# Side-chain replacements in a minibinder against a DUF2383 domain-containing protein

The target was a DUF2383 domain-containing protein from Alteromonadales.

Target sequence: MLNQTTSVEKVTDVIQVMSAGVDFYHDAVEQVQDTFIKNTFIKMASKKEAAILALQPLALEEQGKTEDGSSIAVESRKMYTKFATMFTNDGDYTYVKQLEEVEDKVLKVLDDALNEEQPVHAMTILTNIRGDAQLMHDEMKALQEQTKH

Starting binder sequence: MSEADRERLEEIDREIDRLDERLMAAFAAGGDGKAEYARLLREQRGELDAWRDELEAALARVDDPDSREAREIRSDIILAASRFEFHDVLRAR

All complexes described here were modelled, so both the structures and the binding outcomes are predictions rather than measurements.

## A81M

Ala81, on binder helix 3, rested against the target's Tyr80. A81M was predicted to make a tighter binder than the starting design, and this mutant became the parent sequence.

Met81 only grazed Tyr80, but binder Ile77 and Ile78 both picked up target Phe83, while binder Arg93 lost a hydrogen bond to the backbone of target Gly69. The benefit may have come from better packing by the neighbours of the methionine.

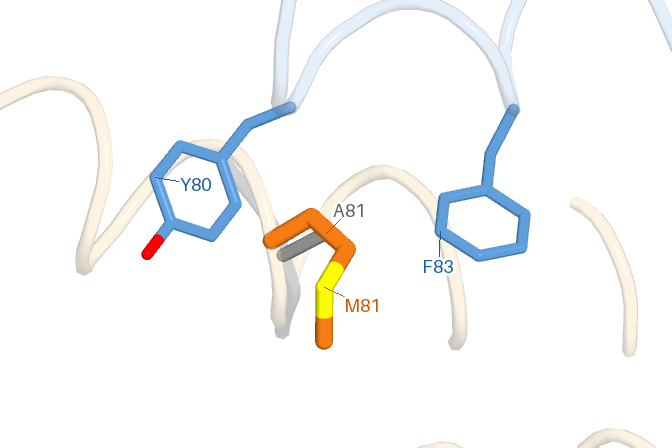
A81M near target Tyr80 and Phe83, with the old side chain in gray, the new one in orange and target residues in blue. Dashes in these pictures mark polar contacts in a single prediction; only those that persist from model to model count as bonds in the text.

## E85L

One turn further along, binder Glu85 also lay against target Tyr80. With E85L, predicted affinity diminished versus the parent sequence.

Leu85 reached target Phe24 and Ser76 as well as Tyr80, and binder Arg74 gained a salt bridge to target Asp90. However, binder Ile77 and Arg93 lost target Phe83 and Ser19, respectively. The new contacts apparently did not repay those losses or the removal of the charge.

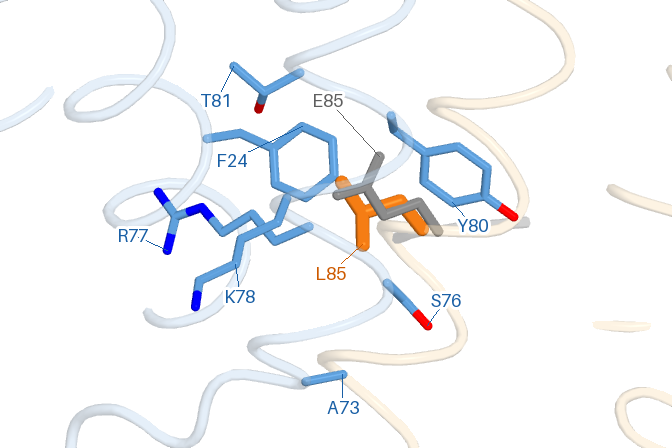
E85L with target Phe24, Ser76 and Tyr80.

## R83L

Arg83, on binder helix 3, formed a salt bridge with target Glu101. Following R83L, computed affinity decreased sharply from that of the parent sequence.

No reliable binding arrangement emerged. Leucine cannot pair with a carboxylate, so losing the salt bridge was the likely cause.

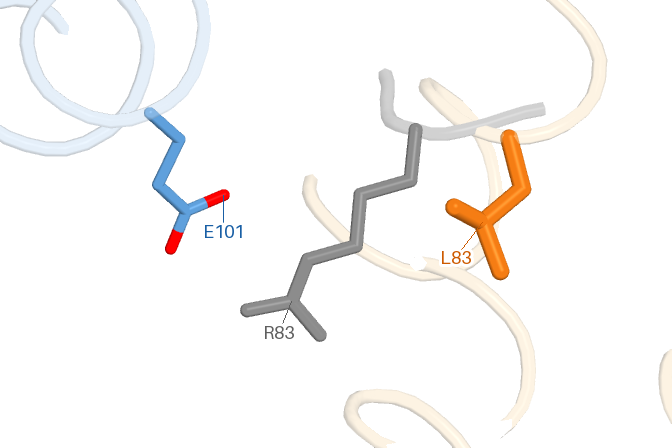
R83L overlaid on the parent's pose, beside target Glu101.

## S75V

The hydroxyl of Ser75, earlier in binder helix 3, hydrogen-bonded to target Thr94. S75V was predicted to give a far looser binder than the parent sequence.

The mutant could not be placed on the target with any certainty. Valine has no hydroxyl and adds a branched side chain, which probably suited this close polar contact poorly.

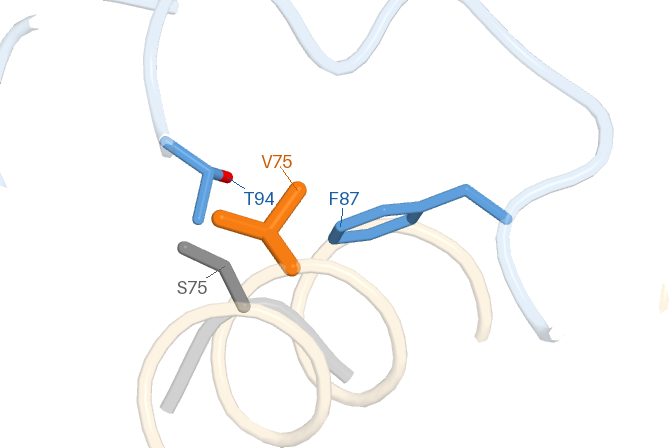
S75V overlaid on the parent's pose, with target Phe87 and Thr94.

## I78L

Binder Ile78 sat among target Phe83, Ala84, Phe87 and Thr94. After I78L, predicted affinity was roughly retained, and the parent sequence kept its isoleucine.

Leu78 touched target Tyr80 and Thr94, while binder Leu79 lost its own contact with Thr94. This largely hydrophobic patch seemed to accept more than one aliphatic shape.

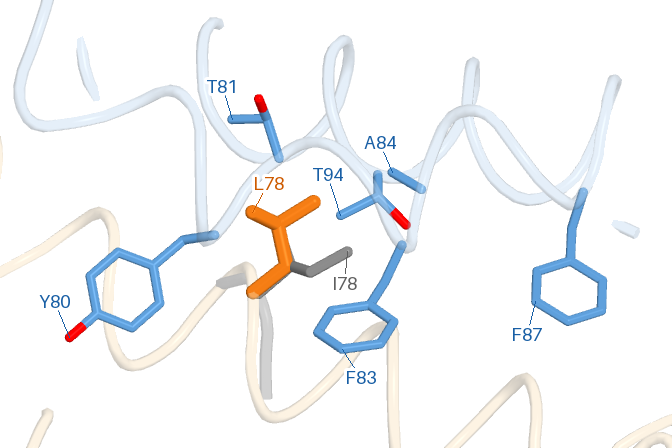
I78L among target Tyr80, Phe83, Ala84, Phe87 and Thr94.

## A29S+M81A+V89R

Binder Ala29 and Met81 made glancing contact with target Lys10 and Tyr80, respectively, and binder Val89 lay against target Ala20. Following A29S+M81A+V89R, modelled affinity fell far below that of the parent sequence.

There was no dependable complex to inspect. M81A undid an earlier gain, and V89R put a long, charged side chain at a small nonpolar contact. Either could have hurt, but the three effects were not separated.

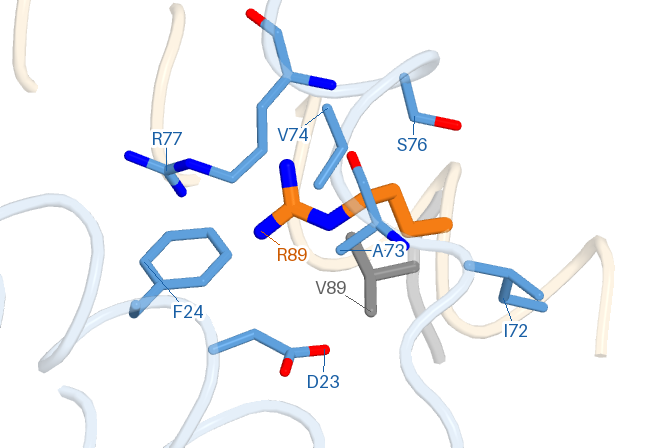
V89R overlaid on the parent's pose, near target Asp23, Phe24, Ala73 and Arg77.

## M24D

Met24, on binder helix 1, leaned against target Lys105. M24D was predicted to make the binder tighter, and it joined A81M in the parent sequence.

Asp24 formed a salt bridge with that lysine. Binder Phe86 also gained target Val17, although binder Ile77 and Ile78 let go of target Phe83. Pairing with the lysine's charge was probably worth more than nonpolar contact with its side chain.

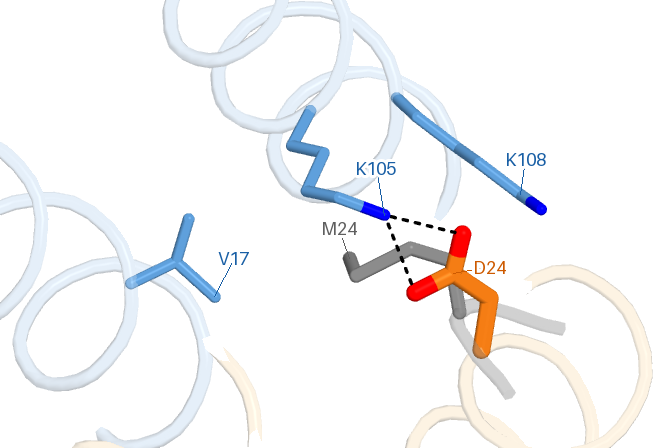
M24D with target Val17, Lys105 and Lys108.

## E85L with Asp24 present

E85L was tried again on the updated parent sequence, where binder Glu85 still touched target Tyr80. Predicted affinity was greatly diminished.

This time the binder had no well-defined placement. Leucine had now fared worse in two backgrounds, suggesting a preference for glutamate that the Tyr80 contact alone did not explain.

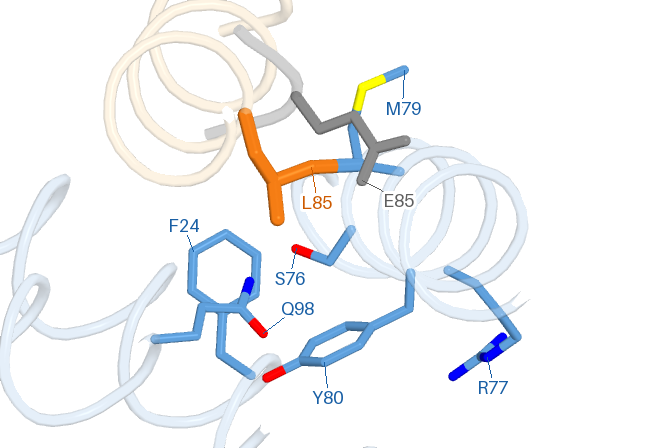
E85L near target Arg77, Met79 and Tyr80.

## D24E+I78W+L90G

Binder Asp24 paired with target Lys105, binder Ile78 touched target Phe87 and Thr94, and binder Leu90 covered target Gln16, Val17 and Ala20. Following D24E+I78W+L90G, computed affinity decreased steeply relative to the parent sequence.

The modelling left the binding mode unresolved. Glutamate preserved the charge, so the likelier culprits were tryptophan's bulk and glycine, which removes a packing side chain and tends to destabilize helices. None was tested alone.

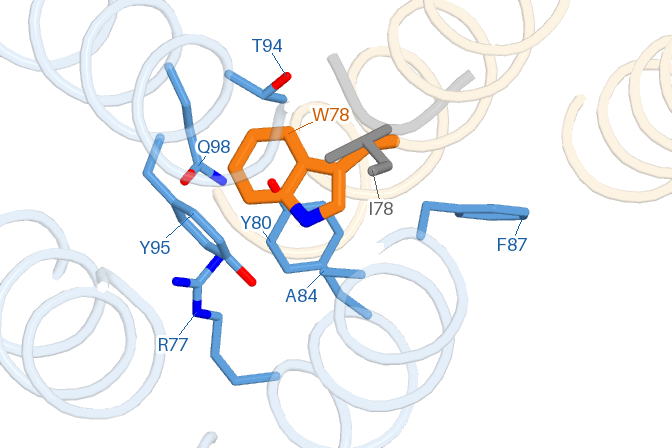
I78W overlaid on the parent's pose, among target Tyr80, Phe87 and Thr94.

## R52K+R83V+F86I

Arg52, on binder helix 2, touched target Phe83, and binder Arg83 paired with target Glu101. Binder Phe86 nestled among target Val17, Ala20, Phe24, Val102 and Lys105. R52K+R83V+F86I was predicted to bind much more loosely than the parent sequence.

Lys52 sat near the like charge of target Lys82, and Val83 made no consistent contact. Ile86 reached target Phe24, Glu101 and Val102, but no longer Val17, Ala20 or Lys105. Binder Ser75 switched its hydrogen bond from target Thr94 to Lys97, and binder Leu79 lost target Lys97 and Gln98. The missing salt bridge and a less well filled pocket plausibly both contributed.

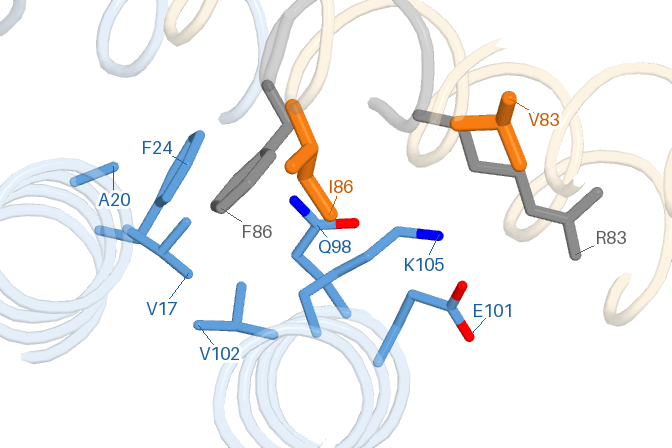
F86I and R83V with target Val17, Phe24, Glu101, Val102 and Lys105.

## S82I

Ser82, in the middle of binder helix 3, fitted against target Tyr80 and Gln98. With S82I, modelled affinity was much diminished versus the parent sequence.

Ile82 contacted target Gln98 and Glu101, and the binder shifted. Its Ser75 lost the hydrogen bond to target Thr94, its Phe27 left target Val17, and its Asp20 came close to the like-charged target Glu101. There was probably too little room for isoleucine in the original arrangement.

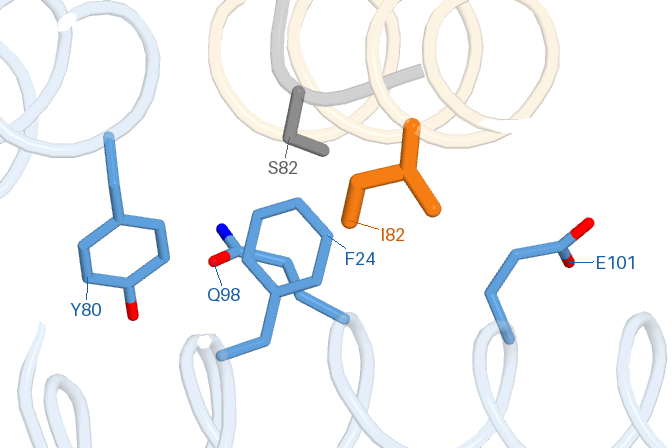
S82I with target Phe24, Tyr80, Gln98 and Glu101.

## D24R+R83W+L90K

Binder Asp24 and Arg83 held salt bridges to target Lys105 and Glu101, while binder Leu90 covered the patch around target Val17. Following D24R+R83W+L90K, expected affinity dropped far below the parent sequence's.

No trustworthy complex resulted. Each replacement had a plausible cost: Arg24 would face another positive charge, Trp83 could not keep the ion pair, and Lys90 would bring charge to a mostly nonpolar surface.

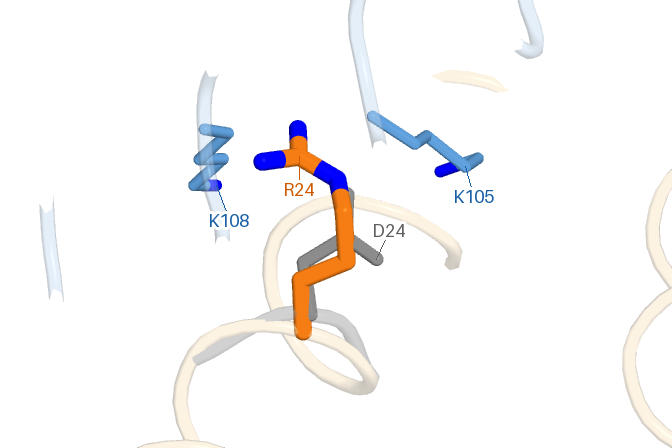
D24R overlaid on the parent's pose, near target Lys105 and Lys108.

## K34Y

Lys34, in a binder loop, formed a salt bridge with target Asp13. K34Y was predicted to leave the binder far looser than the parent sequence.

Its position on the target became uncertain. Neutral tyrosine cannot replace that charge pairing, which suggested that the loop helped hold the binder in place.

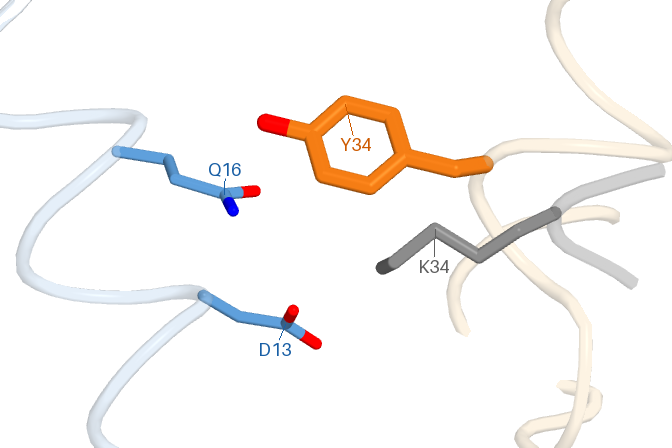
K34Y overlaid on the parent's pose, beside target Asp13 and Gln16.

## F27L

Phe27, on binder helix 1, lay across target Asp13 and Val17. After F27L, computed affinity was severely diminished versus the parent sequence.

No convincing bound arrangement was found. Leucine is hydrophobic too, so the reach or flat face of the ring was probably what mattered.

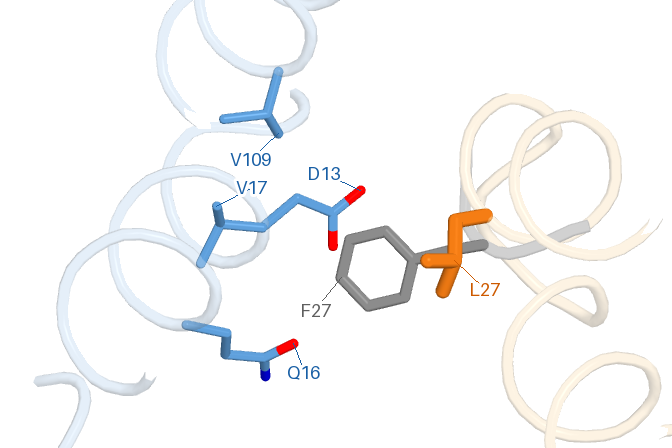
F27L overlaid on the parent's pose, with target Asp13, Gln16, Val17 and Val109.

## D13K+I78V+R93Q

The binder's own Asp13 had no lasting target contact, and its Ile78 touched target Phe87 and Thr94. Its terminal Arg93 lay along target Gln16, Ser19 and Gly69, with a salt bridge to Asp23 and a hydrogen bond to the Asp68 backbone. Following D13K+I78V+R93Q, predicted affinity increased, and all three replacements entered the parent sequence.

Lys13 likewise found no steady partner. Val78 kept target Phe87 and Thr94 and added Met86, although binder Arg74 lost Phe87. Gln93 hydrogen-bonded to the backbone of target Gln16 and touched Gly69 and Ile72. A better fit at binder position 78 or 93 may have outweighed the lost salt bridge, but no single replacement could be credited.

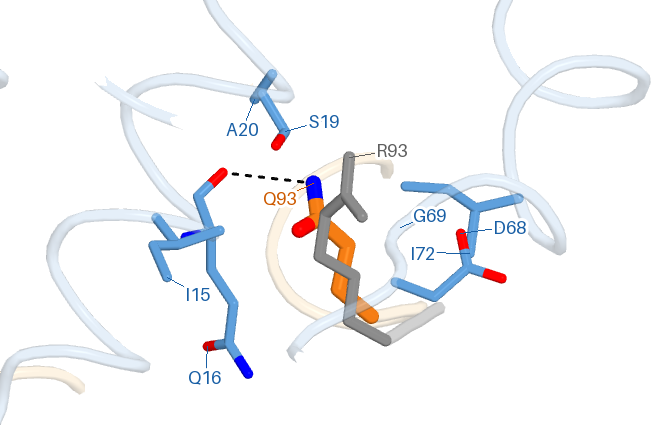
R93Q with target Gln16, Ser19, Asp68, Gly69 and Ile72.

## D24F+L79R+S82R

Binder Asp24 paired with target Lys105, binder Leu79 rested on target Thr94, Lys97 and Gln98, and binder Ser82 now hydrogen-bonded to that glutamine. D24F+L79R+S82R was expected to make a far looser binder than the parent sequence.

The complex was too uncertain to assign contacts. Phe24 would forfeit a salt bridge, Arg79 could repel target Lys97, and Arg82 would probably crowd a site that had already disfavored isoleucine.

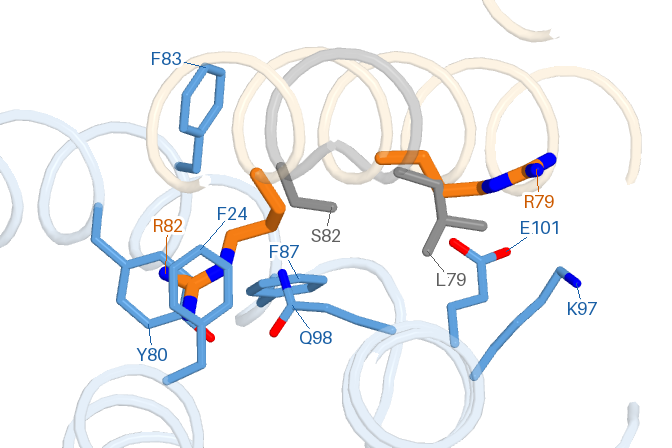
S82R and L79R overlaid on the parent's pose, near target Tyr80, Lys97, Gln98 and Glu101.

## F27Y

F27Y added a hydroxyl to the binder ring that lay on target Asp13 and Val17. Predicted affinity was greatly diminished versus the parent sequence.

Tyr27 hydrogen-bonded to target Asp13, made a backbone hydrogen bond with target Lys10 and touched Asp112, but left Val17. The binder shifted, its Asp24 gaining a salt bridge to target Lys108 while its Leu79 lost target Thr94 and Gln98. Accommodating the hydroxyl may have come at the expense of packing elsewhere.

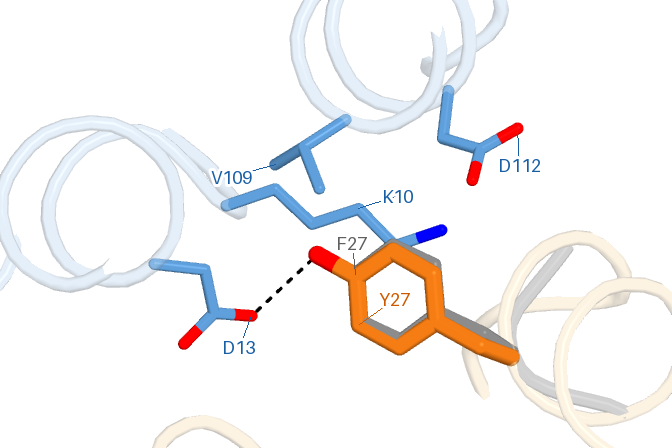
F27Y with the old binder overlaid on the new pose, near target Lys10, Asp13, Val109 and Asp112.

## The resulting design and the target's preferences

The best design carried D13K+M24D+I78V+A81M+R93Q. It was predicted to bind far better than the starting design, and its interface was modelled with confidence.

Final sequence: MSEADRERLEEIKREIDRLDERLDAAFAAGGDGKAEYARLLREQRGELDAWRDELEAALARVDDPDSREAREIRSDIVLAMSRFEFHDVLRAQ

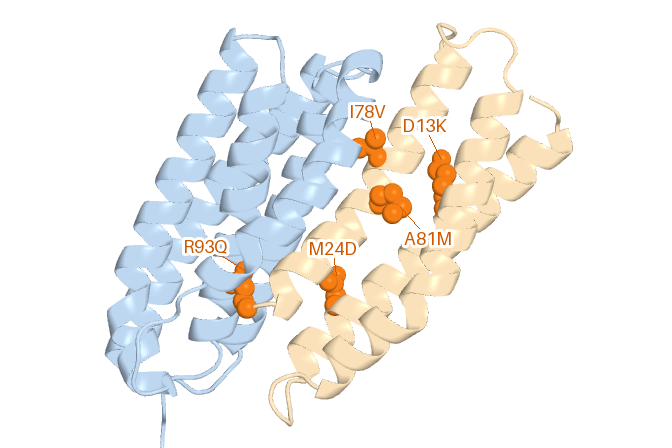
The whole final complex, with the target in pale blue, the binder in pale orange and side chains that differ from the start as orange spheres.

The predictions favored a hydrophobic centre, with binder Phe86 in the pocket around target Phe24 and Val102, and binder Phe27 and Leu90 against target Val17. Position 27 was selective, as neither leucine nor tyrosine substituted for phenylalanine. Binder position 78 accepted modest aliphatic side chains, and methionine was preferred to alanine at 81.

Around that centre, they favored complementary charges: binder Asp20 and Asp24 for target Lys105, binder Lys34 for target Asp13, and binder Arg83 for target Glu101. Binder positions 75 and 82 did best as small serines, hydrogen-bonding to target Thr94 and Gln98.

The main thing the predictions argued against was making the binder's polar contacts greasier, whether through branched side chains at those serines, tyrosine at Lys34, or leucine at Arg83 or Glu85.